Interviewer: The target is a DUF4265 domain-containing protein, possibly just one domain of it: MSVRYLYTTLNSGRVIADTDTFLSEGKQQWPDCRTISVASADREVDVEILTPPDGASTIISHFRDGRLISVGGADFEEAADIAVWVRSLNPDPNLMLWFTTNSFDGHTVLTPGITAQEVIDQWVDHREHDPFVEYPEYLS

The starting design is a 68-residue minibinder: HKTLEELMKEQKEALKKGPRPWKPVFRELVKAVEEAEEEGEDEEIIALARESIEMLYREIAELIVAKQ

Predicted starting complex, target first:
Amino acid sequence: MSVRYLYTTLNSGRVIADTDTFLSEGKQQWPDCRTISVASADREVDVEILTPPDGASTIISHFRDGRLISVGGADFEEAADIAVWVRSLNPDPNLMLWFTTNSFDGHTVLTPGITAQEVIDQWVDHREHDPFVEYPEYLS
Amino acid sequence: HKTLEELMKEQKEALKKGPRPWKPVFRELVKAVEEAEEEGEDEEIIALARESIEMLYREIAELIVAKQ
Repeated sequence: MSVRYLYTTLNSGRVIADTDTFLSEGKQQWPDCRTISVASADREVDVEILTPPDGASTIISHFRDGRLISVGGADFEEAADIAVWVRSLNPDPNLMLWFTTNSFDGHTVLTPGITAQEVIDQWVDHREHDPFVEYPEYLS
Repeated sequence: HKTLEELMKEQKEALKKGPRPWKPVFRELVKAVEEAEEEGEDEEIIALARESIEMLYREIAELIVAKQ
């Protein structure tokens, strides 16, 4: 199974971005991207941005409730660069935003102004630490 | 043998009981998605299952940070 990266709010009253903001900011970030509207009402994803990198396509999927973005076709370093962009979509310092994977094997807390190197360096490996026992200490 | 739809329902139910019951059902769901992709099953059903997995991780992360 290919690794997918996830960017999610932890506060139910806040979003990363609504659909229109996601699309407009995405087109500014990747001017040559393609966008896809997901027509089925059963899908949680409503729109996708396909970035045209040399040799590979990255797909950035926006969930309709605005609280989750999912990325396929990226490696860890590319996903960290995307995390910086995702965090910039909502500068509210009260937004709790996590960067994680589709195997929940680790996470980084995305704070305002975080850099790509900090996303990588602050990764917490869940295989070494059980987040259900130790996570409040990592958050503080 | 369970379908993707059955596994998604089981995962939602396991999460209601707390964060610890989710791991076994989740592992089955991930395996079932991998097998469905290899067998060329319906792309729409696979997408729904993948999105269910991703939404579940948000719920798990919320539970981790919530006060106990």

How does it sit?

Designer: All the structures and outcomes here are computed predictions, and real binding may differ. The binder's third helix lies across the target's strands and neighboring loops. Its early and middle turns meet charged target residues, including R43, R4 and D65, while its far end rests against the target's aromatic W98, F104 and F132. Helix 2 touches target M1.

Interviewer: The first step is R50Q, replacing a helix 3 arginine that lies against target R4. Would binding be weaker or stronger?

Designer: Probably neither; the prediction is roughly equal, so the start remains the parent, the design we build on. Glutamine only grazes target M1 and R4. Relief from charge repulsion may be offset by lost packing.

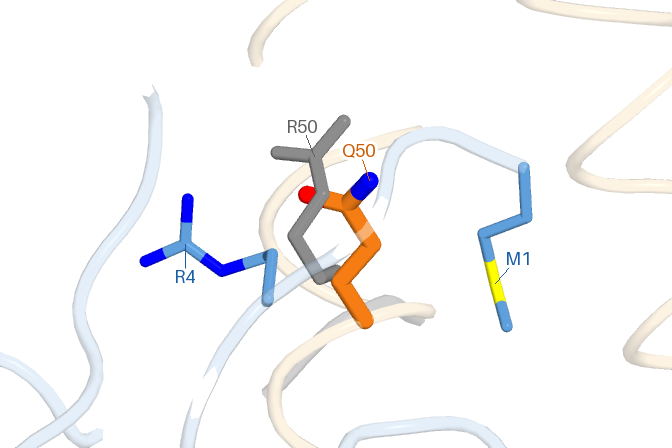
R50Q beside target M1 and R4, with the old side chain gray, the new one orange and target residues blue. These views use one predicted model apiece and draw its polar contacts as dashes; the text goes by what most predictions agree on, which may be fewer bonds.

Interviewer: Binder R58 forms a salt bridge with target D65 and touches T8 and R67, while binder I64 sits among target W98, F104, P131, F132 and Y135. How is binding affected by R58D with I64F?

Designer: Very negatively, in the prediction, and the parent stays. No reliable pose emerges. Aspartate could repel target D65 and phenylalanine could crowd the aromatic patch, but this step cannot separate them.

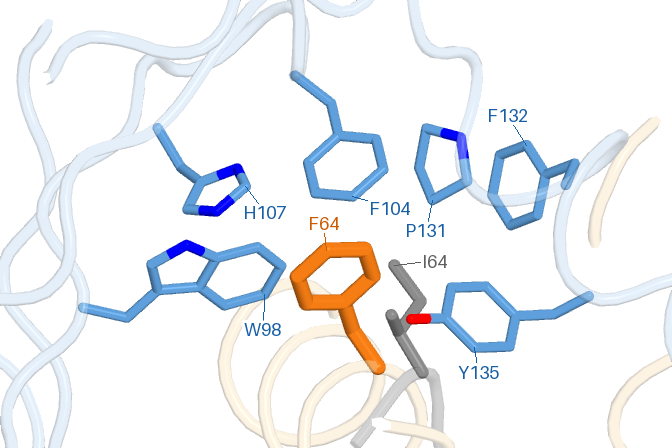
I64F with target W98, F104, H107, P131, F132 and Y135.

Interviewer: In helix 3, E51 pairs with target R43, hydrogen-bonds to the backbone of target E44, and touches V45 and F63. Does the binder attach better after E51N?

Designer: No, it is predicted to attach far less well, and its placement becomes uncertain. Asparagine is shorter and neutral, so it gives up the salt bridge and may not reach that backbone.

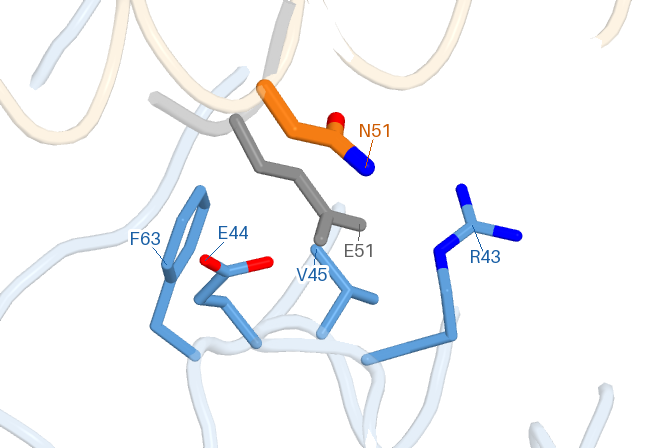
E51N with target R43, E44, V45 and F63.

Interviewer: E51K replaces the same partner of target R43. Does that variant bind more tightly or more loosely than the parent?

Designer: Far more loosely, as modelled, again without a dependable pose. Lysine has length but would bring a positive charge toward target R43. Both results suggest this site favors glutamate's negative charge, and E51 stays.

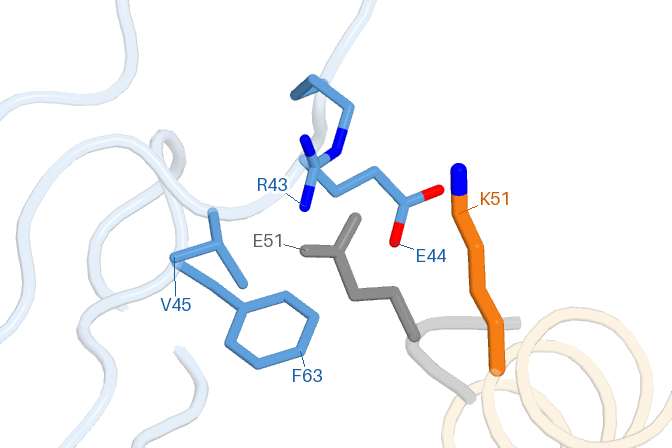
E51K with target R43, E44, V45 and F63.

Interviewer: Rate R58K, at the arginine that bridges to target D65: helps, hurts or neutral?

Designer: It hurts predicted binding, so arginine stays. The pose is too uncertain to read contacts from. Since lysine keeps the charge, arginine's reach or its broad hydrogen-bonding tip probably matters.

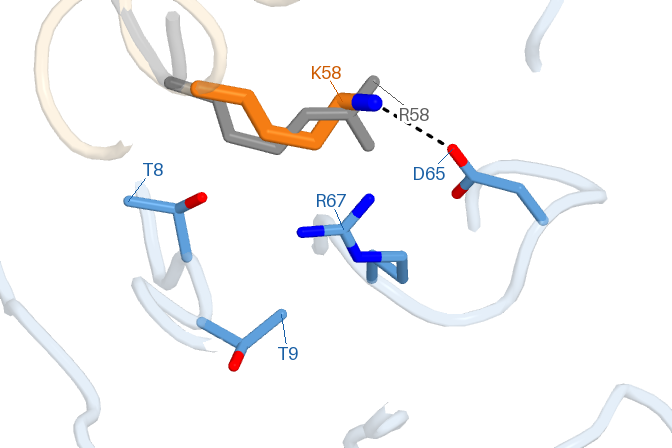
R58K with target T8, T9, D65 and R67.

Interviewer: F26 in helix 2 has no consistent contact with the target. Is F26N a good idea or a bad one?

Designer: A good one: predicted affinity rises, and this becomes the parent. Asparagine makes no consistent contact either, and binder Y57 loses its hydrogen bond to the backbone of target N102. The contacts don't explain the gain.

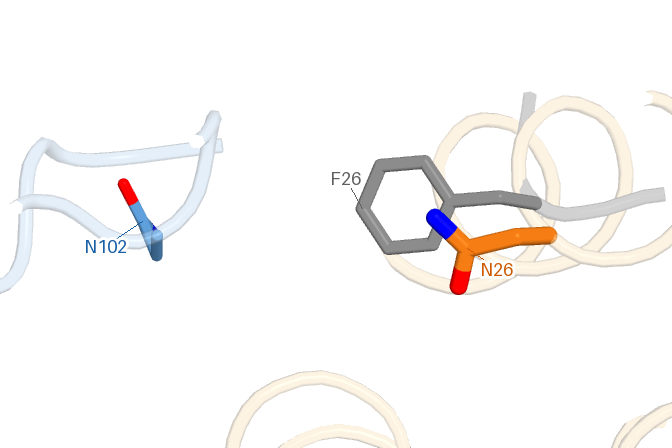
F26N with target N102.

Interviewer: In helix 3, M55 rests on target E44 and F63, and binder L63 on target Y138. Would M55L with L63Q bind weaker or stronger?

Designer: Stronger, the prediction says, and both are carried forward. L55 keeps methionine's contacts and adds target L68, while Q63 stays against target Y138 and gains a hydrogen bond to it. Binder A61 also reaches target L10, though binder E44 loses a salt bridge to target R43. Snugger packing, the new hydrogen bond or both could be responsible.

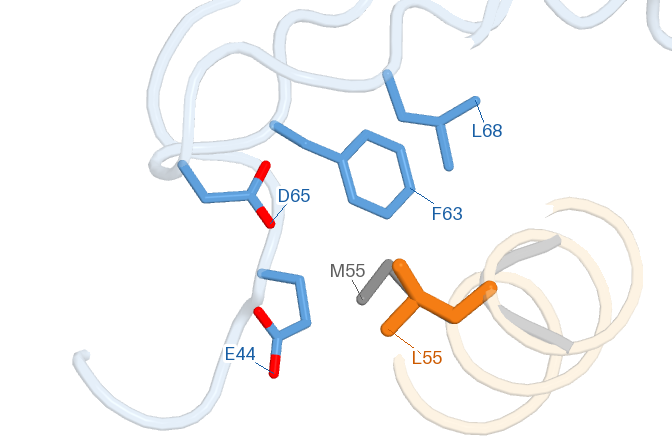
M55L with target E44, F63, D65 and L68.

Interviewer: In this parent, I64 nestles against target F104, P131 and F132. How does I64F alone affect binding?

Designer: Negatively, by a large computed margin, so isoleucine stays. The ring touches target W98, P131 and Y135 but leaves F104 and F132. It seems a poor shape for the space isoleucine fills, despite the aromatic surroundings.

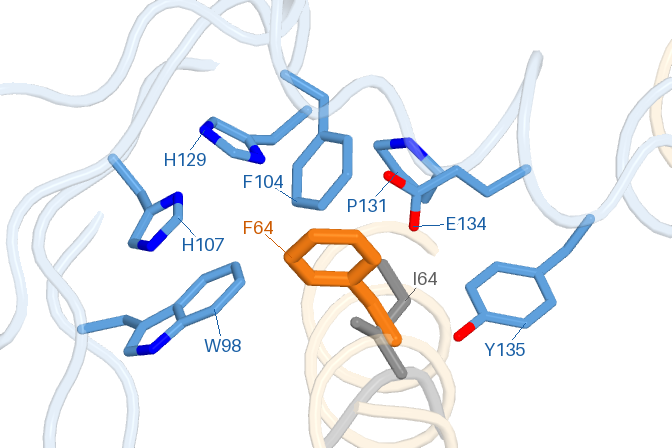
I64F with target W98, F104, H107, H129, P131, E134 and Y135.

Interviewer: Binder L55 touches target E44, F63 and L68. Does L55A make the binder attach better?

Designer: No, it is expected to attach much less well, and leucine is kept. Alanine merely brushes target L68. A lone methyl group probably leaves this largely hydrophobic spot unfilled.

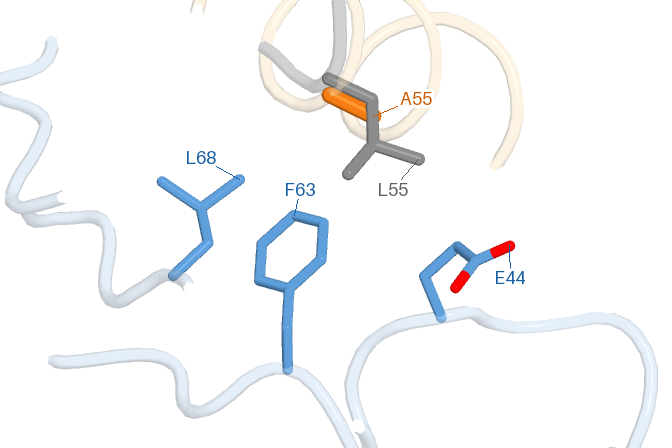
L55A with target E44, F63 and L68.

Interviewer: E34 in helix 2 touches target M1 and hydrogen-bonds to its backbone, while I64 meets target F104, P131 and F132. Is binding tighter or looser with E34Y and I64K?

Designer: Much looser in the prediction, so neither is kept. The binder shifts. Y34 still touches target M1 without the hydrogen bond, and K64 leaves the patch, only skimming target L139. The cost of burying a charge is a plausible cause, though E34Y may contribute.

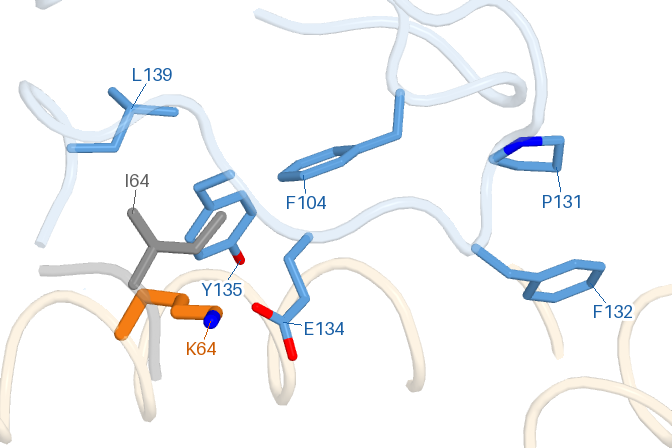
I64K with target F104, P131, F132, E134, Y135 and L139.

Interviewer: Y57, midway along helix 3, lies against target L6, N102, S103 and F104. Does Y57V help, hurt or make no difference?

Designer: It helps predicted binding and joins the parent. Valine keeps those contacts except S103. Binder W22 now meets target F104, binder I53 meets target N102, and binder N26 hydrogen-bonds to the N102 backbone. Some contact with target M1 and S40 is lost, but the smaller side chain may let its neighbors settle against the target's N102 loop.

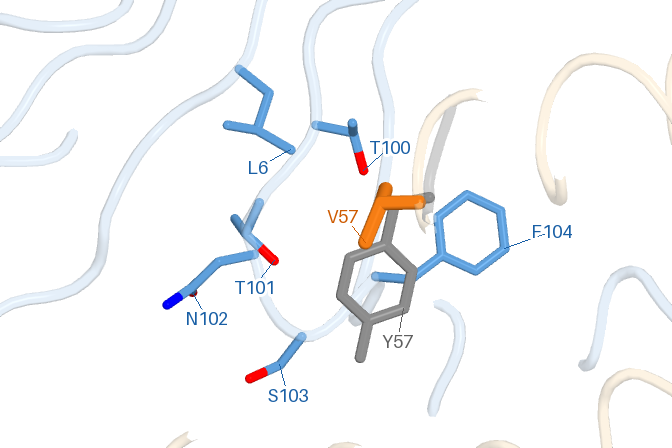
Y57V with target L6, T100, T101, N102, S103 and F104.

Interviewer: A turn further along, I60 leans on target F104 and F132. Is I60L a good or bad idea?

Designer: Neither, really. Modelled binding holds steady and the parent is unchanged. Leucine reaches the same rings, suggesting some tolerance for a hydrophobic side chain of similar size.

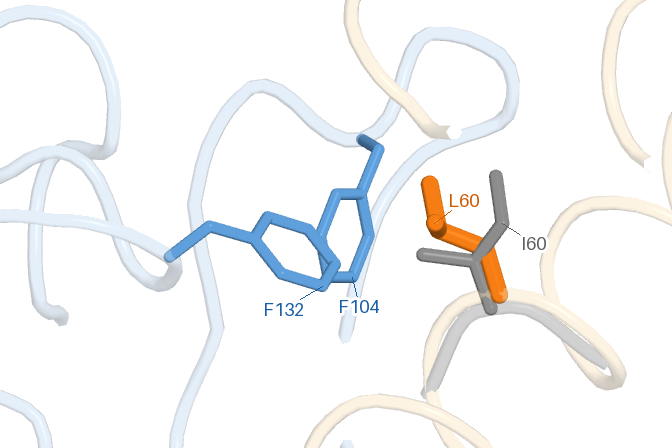
I60L with target F104 and F132.

Interviewer: Q68, at the binder's C terminus, just grazes target Y135. Would Q68T bind weaker or stronger?

Designer: Weaker, by the prediction, so glutamine stays. Threonine has no lasting target contact, and distant binder E34 loses touch with target M1. These small changes don't clearly account for the drop.

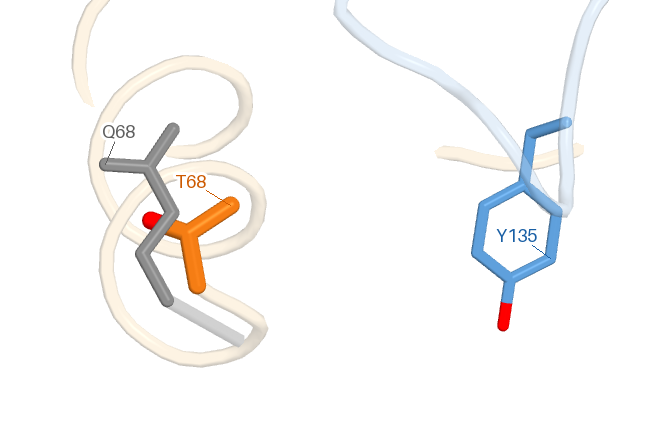
Q68T with target Y135.

Interviewer: In helix 3, A47 touches target R43, and V57 touches target L6, N102 and F104. What do A47E and V57N together do to binding?

Designer: They are predicted to weaken it greatly, and both are dropped. Yet E47 gains a salt bridge to target R43, and N57 hydrogen-bonds to the backbone of target T101 and N102 while touching L6 and F104. Those bonds may not repay the cost of stripping water from polar groups, although neither substitution can be blamed alone.

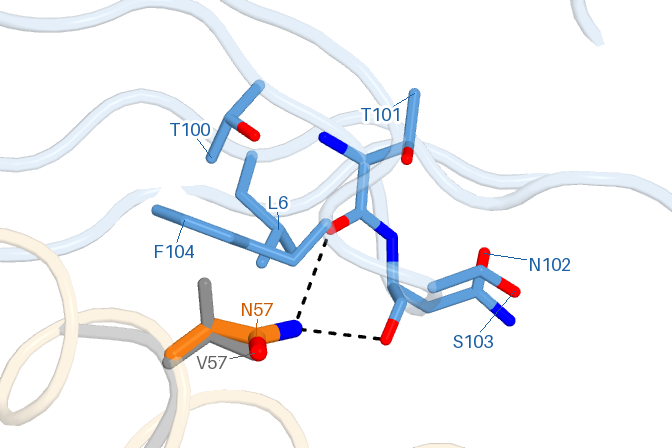
V57N with target L6, T100, T101, N102, S103 and F104.

Interviewer: In helix 2, R20 forms a salt bridge with target D130, and N26 bonds to the backbone of target N102. Does the binder attach better with R20K and N26L?

Designer: No, it is expected to attach less well, so the parent stands. K20 holds no regular contact, and L26 trades the hydrogen bond for packing against target S103 and F104. Either lost polar interaction could be the cause.

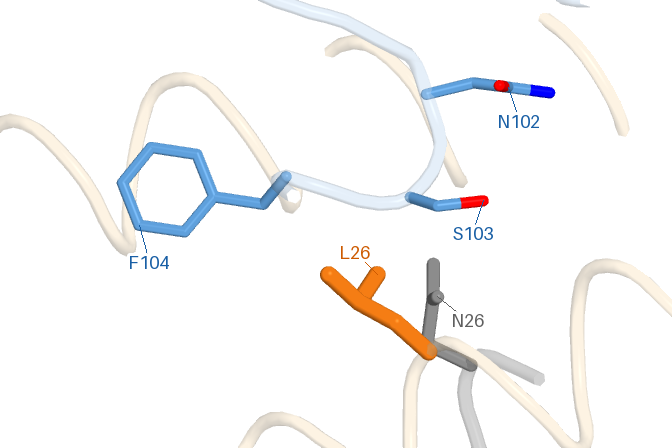
N26L with target N102, S103 and F104.

Interviewer: Binder E34 now simply rests against target M1. Does E34D bind more tightly or more loosely?

Designer: Neither; it is predicted to bind about as well, and E34 remains. Aspartate still touches target M1 and adds hydrogen bonds to S2, while binder K67 loses target Y135. Bonds to a potentially flexible chain end may be worth little.

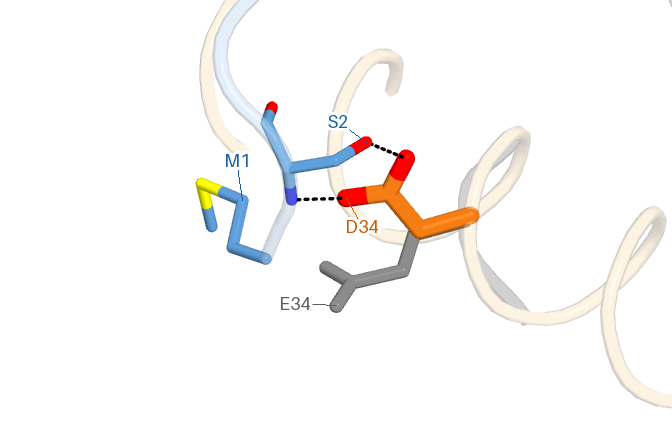
E34D with target M1 and S2.

Interviewer: K16 in helix 1 has no stable target contact, while R58 meets target T8, D65 and R67. How do you rate K16G with R58K?

Designer: The pair hurts computed binding and is set aside. K58 hydrogen-bonds to target T8, T9 and the R67 backbone but lacks the D65 salt bridge, and binder E62 loses its bridge to target R67. That fits the earlier result for R58K alone, though glycine may also loosen helix 1.

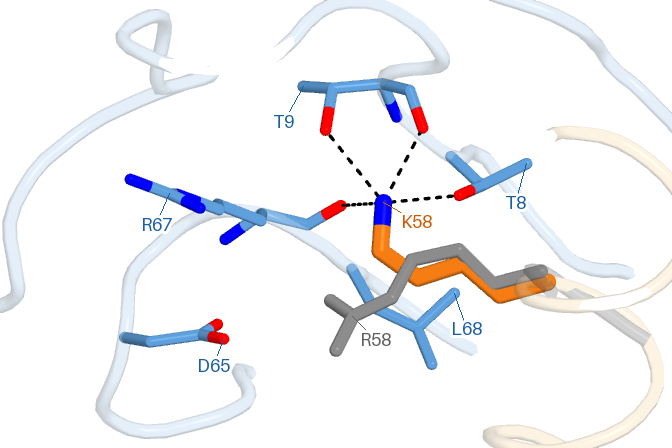
R58K with target T8, T9, D65, R67 and L68.

Interviewer: R20V replaces the arginine paired with target D130. Good idea or bad?

Designer: Bad; predicted binding drops sharply, and arginine stays. Valine makes only glancing contact with target Y138. With no other substitution involved, the lost salt bridge is the likeliest reason.

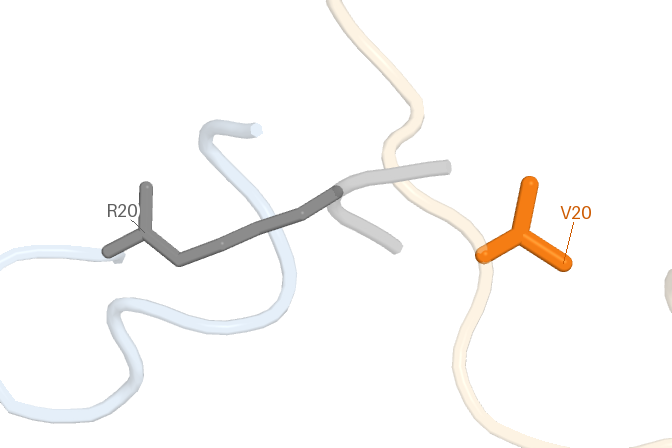
R20V, with the old binder laid onto the new pose and no target residue near enough to draw.

Interviewer: Which design is best overall?

Designer: The one carrying F26N, M55L, Y57V and L63Q. It ranks far above the start in predicted binding, with a confidently modelled interface: HKTLEELMKEQKEALKKGPRPWKPVNRELVKAVEEAEEEGEDEEIIALARESIELLVREIAEQIVAKQ

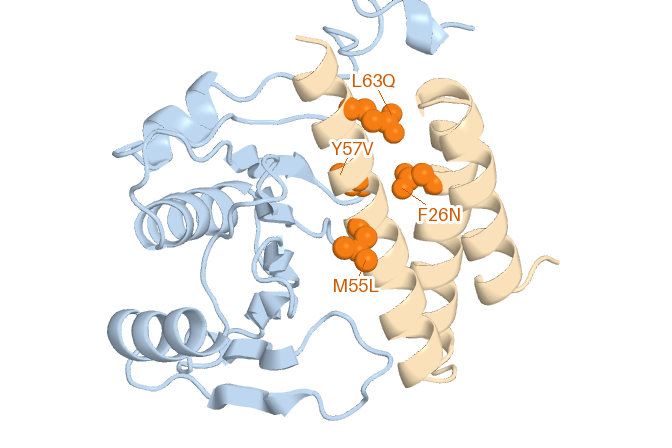
The whole final complex, with the target pale blue, the binder pale orange and side chains that differ from the start as orange spheres.

Interviewer: What does this target want from a binder?

Designer: The predictions favor a helix combining specific charge pairs with medium-sized hydrophobic side chains. They prefer glutamate at binder position 51 for target R43 and the adjacent backbone, arginine at 58 for target D65, and, from helix 2, arginine at 20 for target D130. Binder E54 and E62 also pair with target R4 and R67, though no substitution tests them.

For packing, they favor leucine at binder position 55 against target F63, and around target F104, valine at 57, isoleucine or leucine at 60, and isoleucine at 64. Asparagine suits position 26, where it can reach the target's N102 backbone. Glutamine at 63 is supported only alongside M55L.

They argue against asparagine or lysine at 51, lysine at 58, valine at 20, alanine at 55, threonine at 68, and an aromatic ring or probably a charge at 64. Extra hydrogen bonds alone do not reliably improve predicted binding, so the existing salt bridges and hydrophobic fit come first.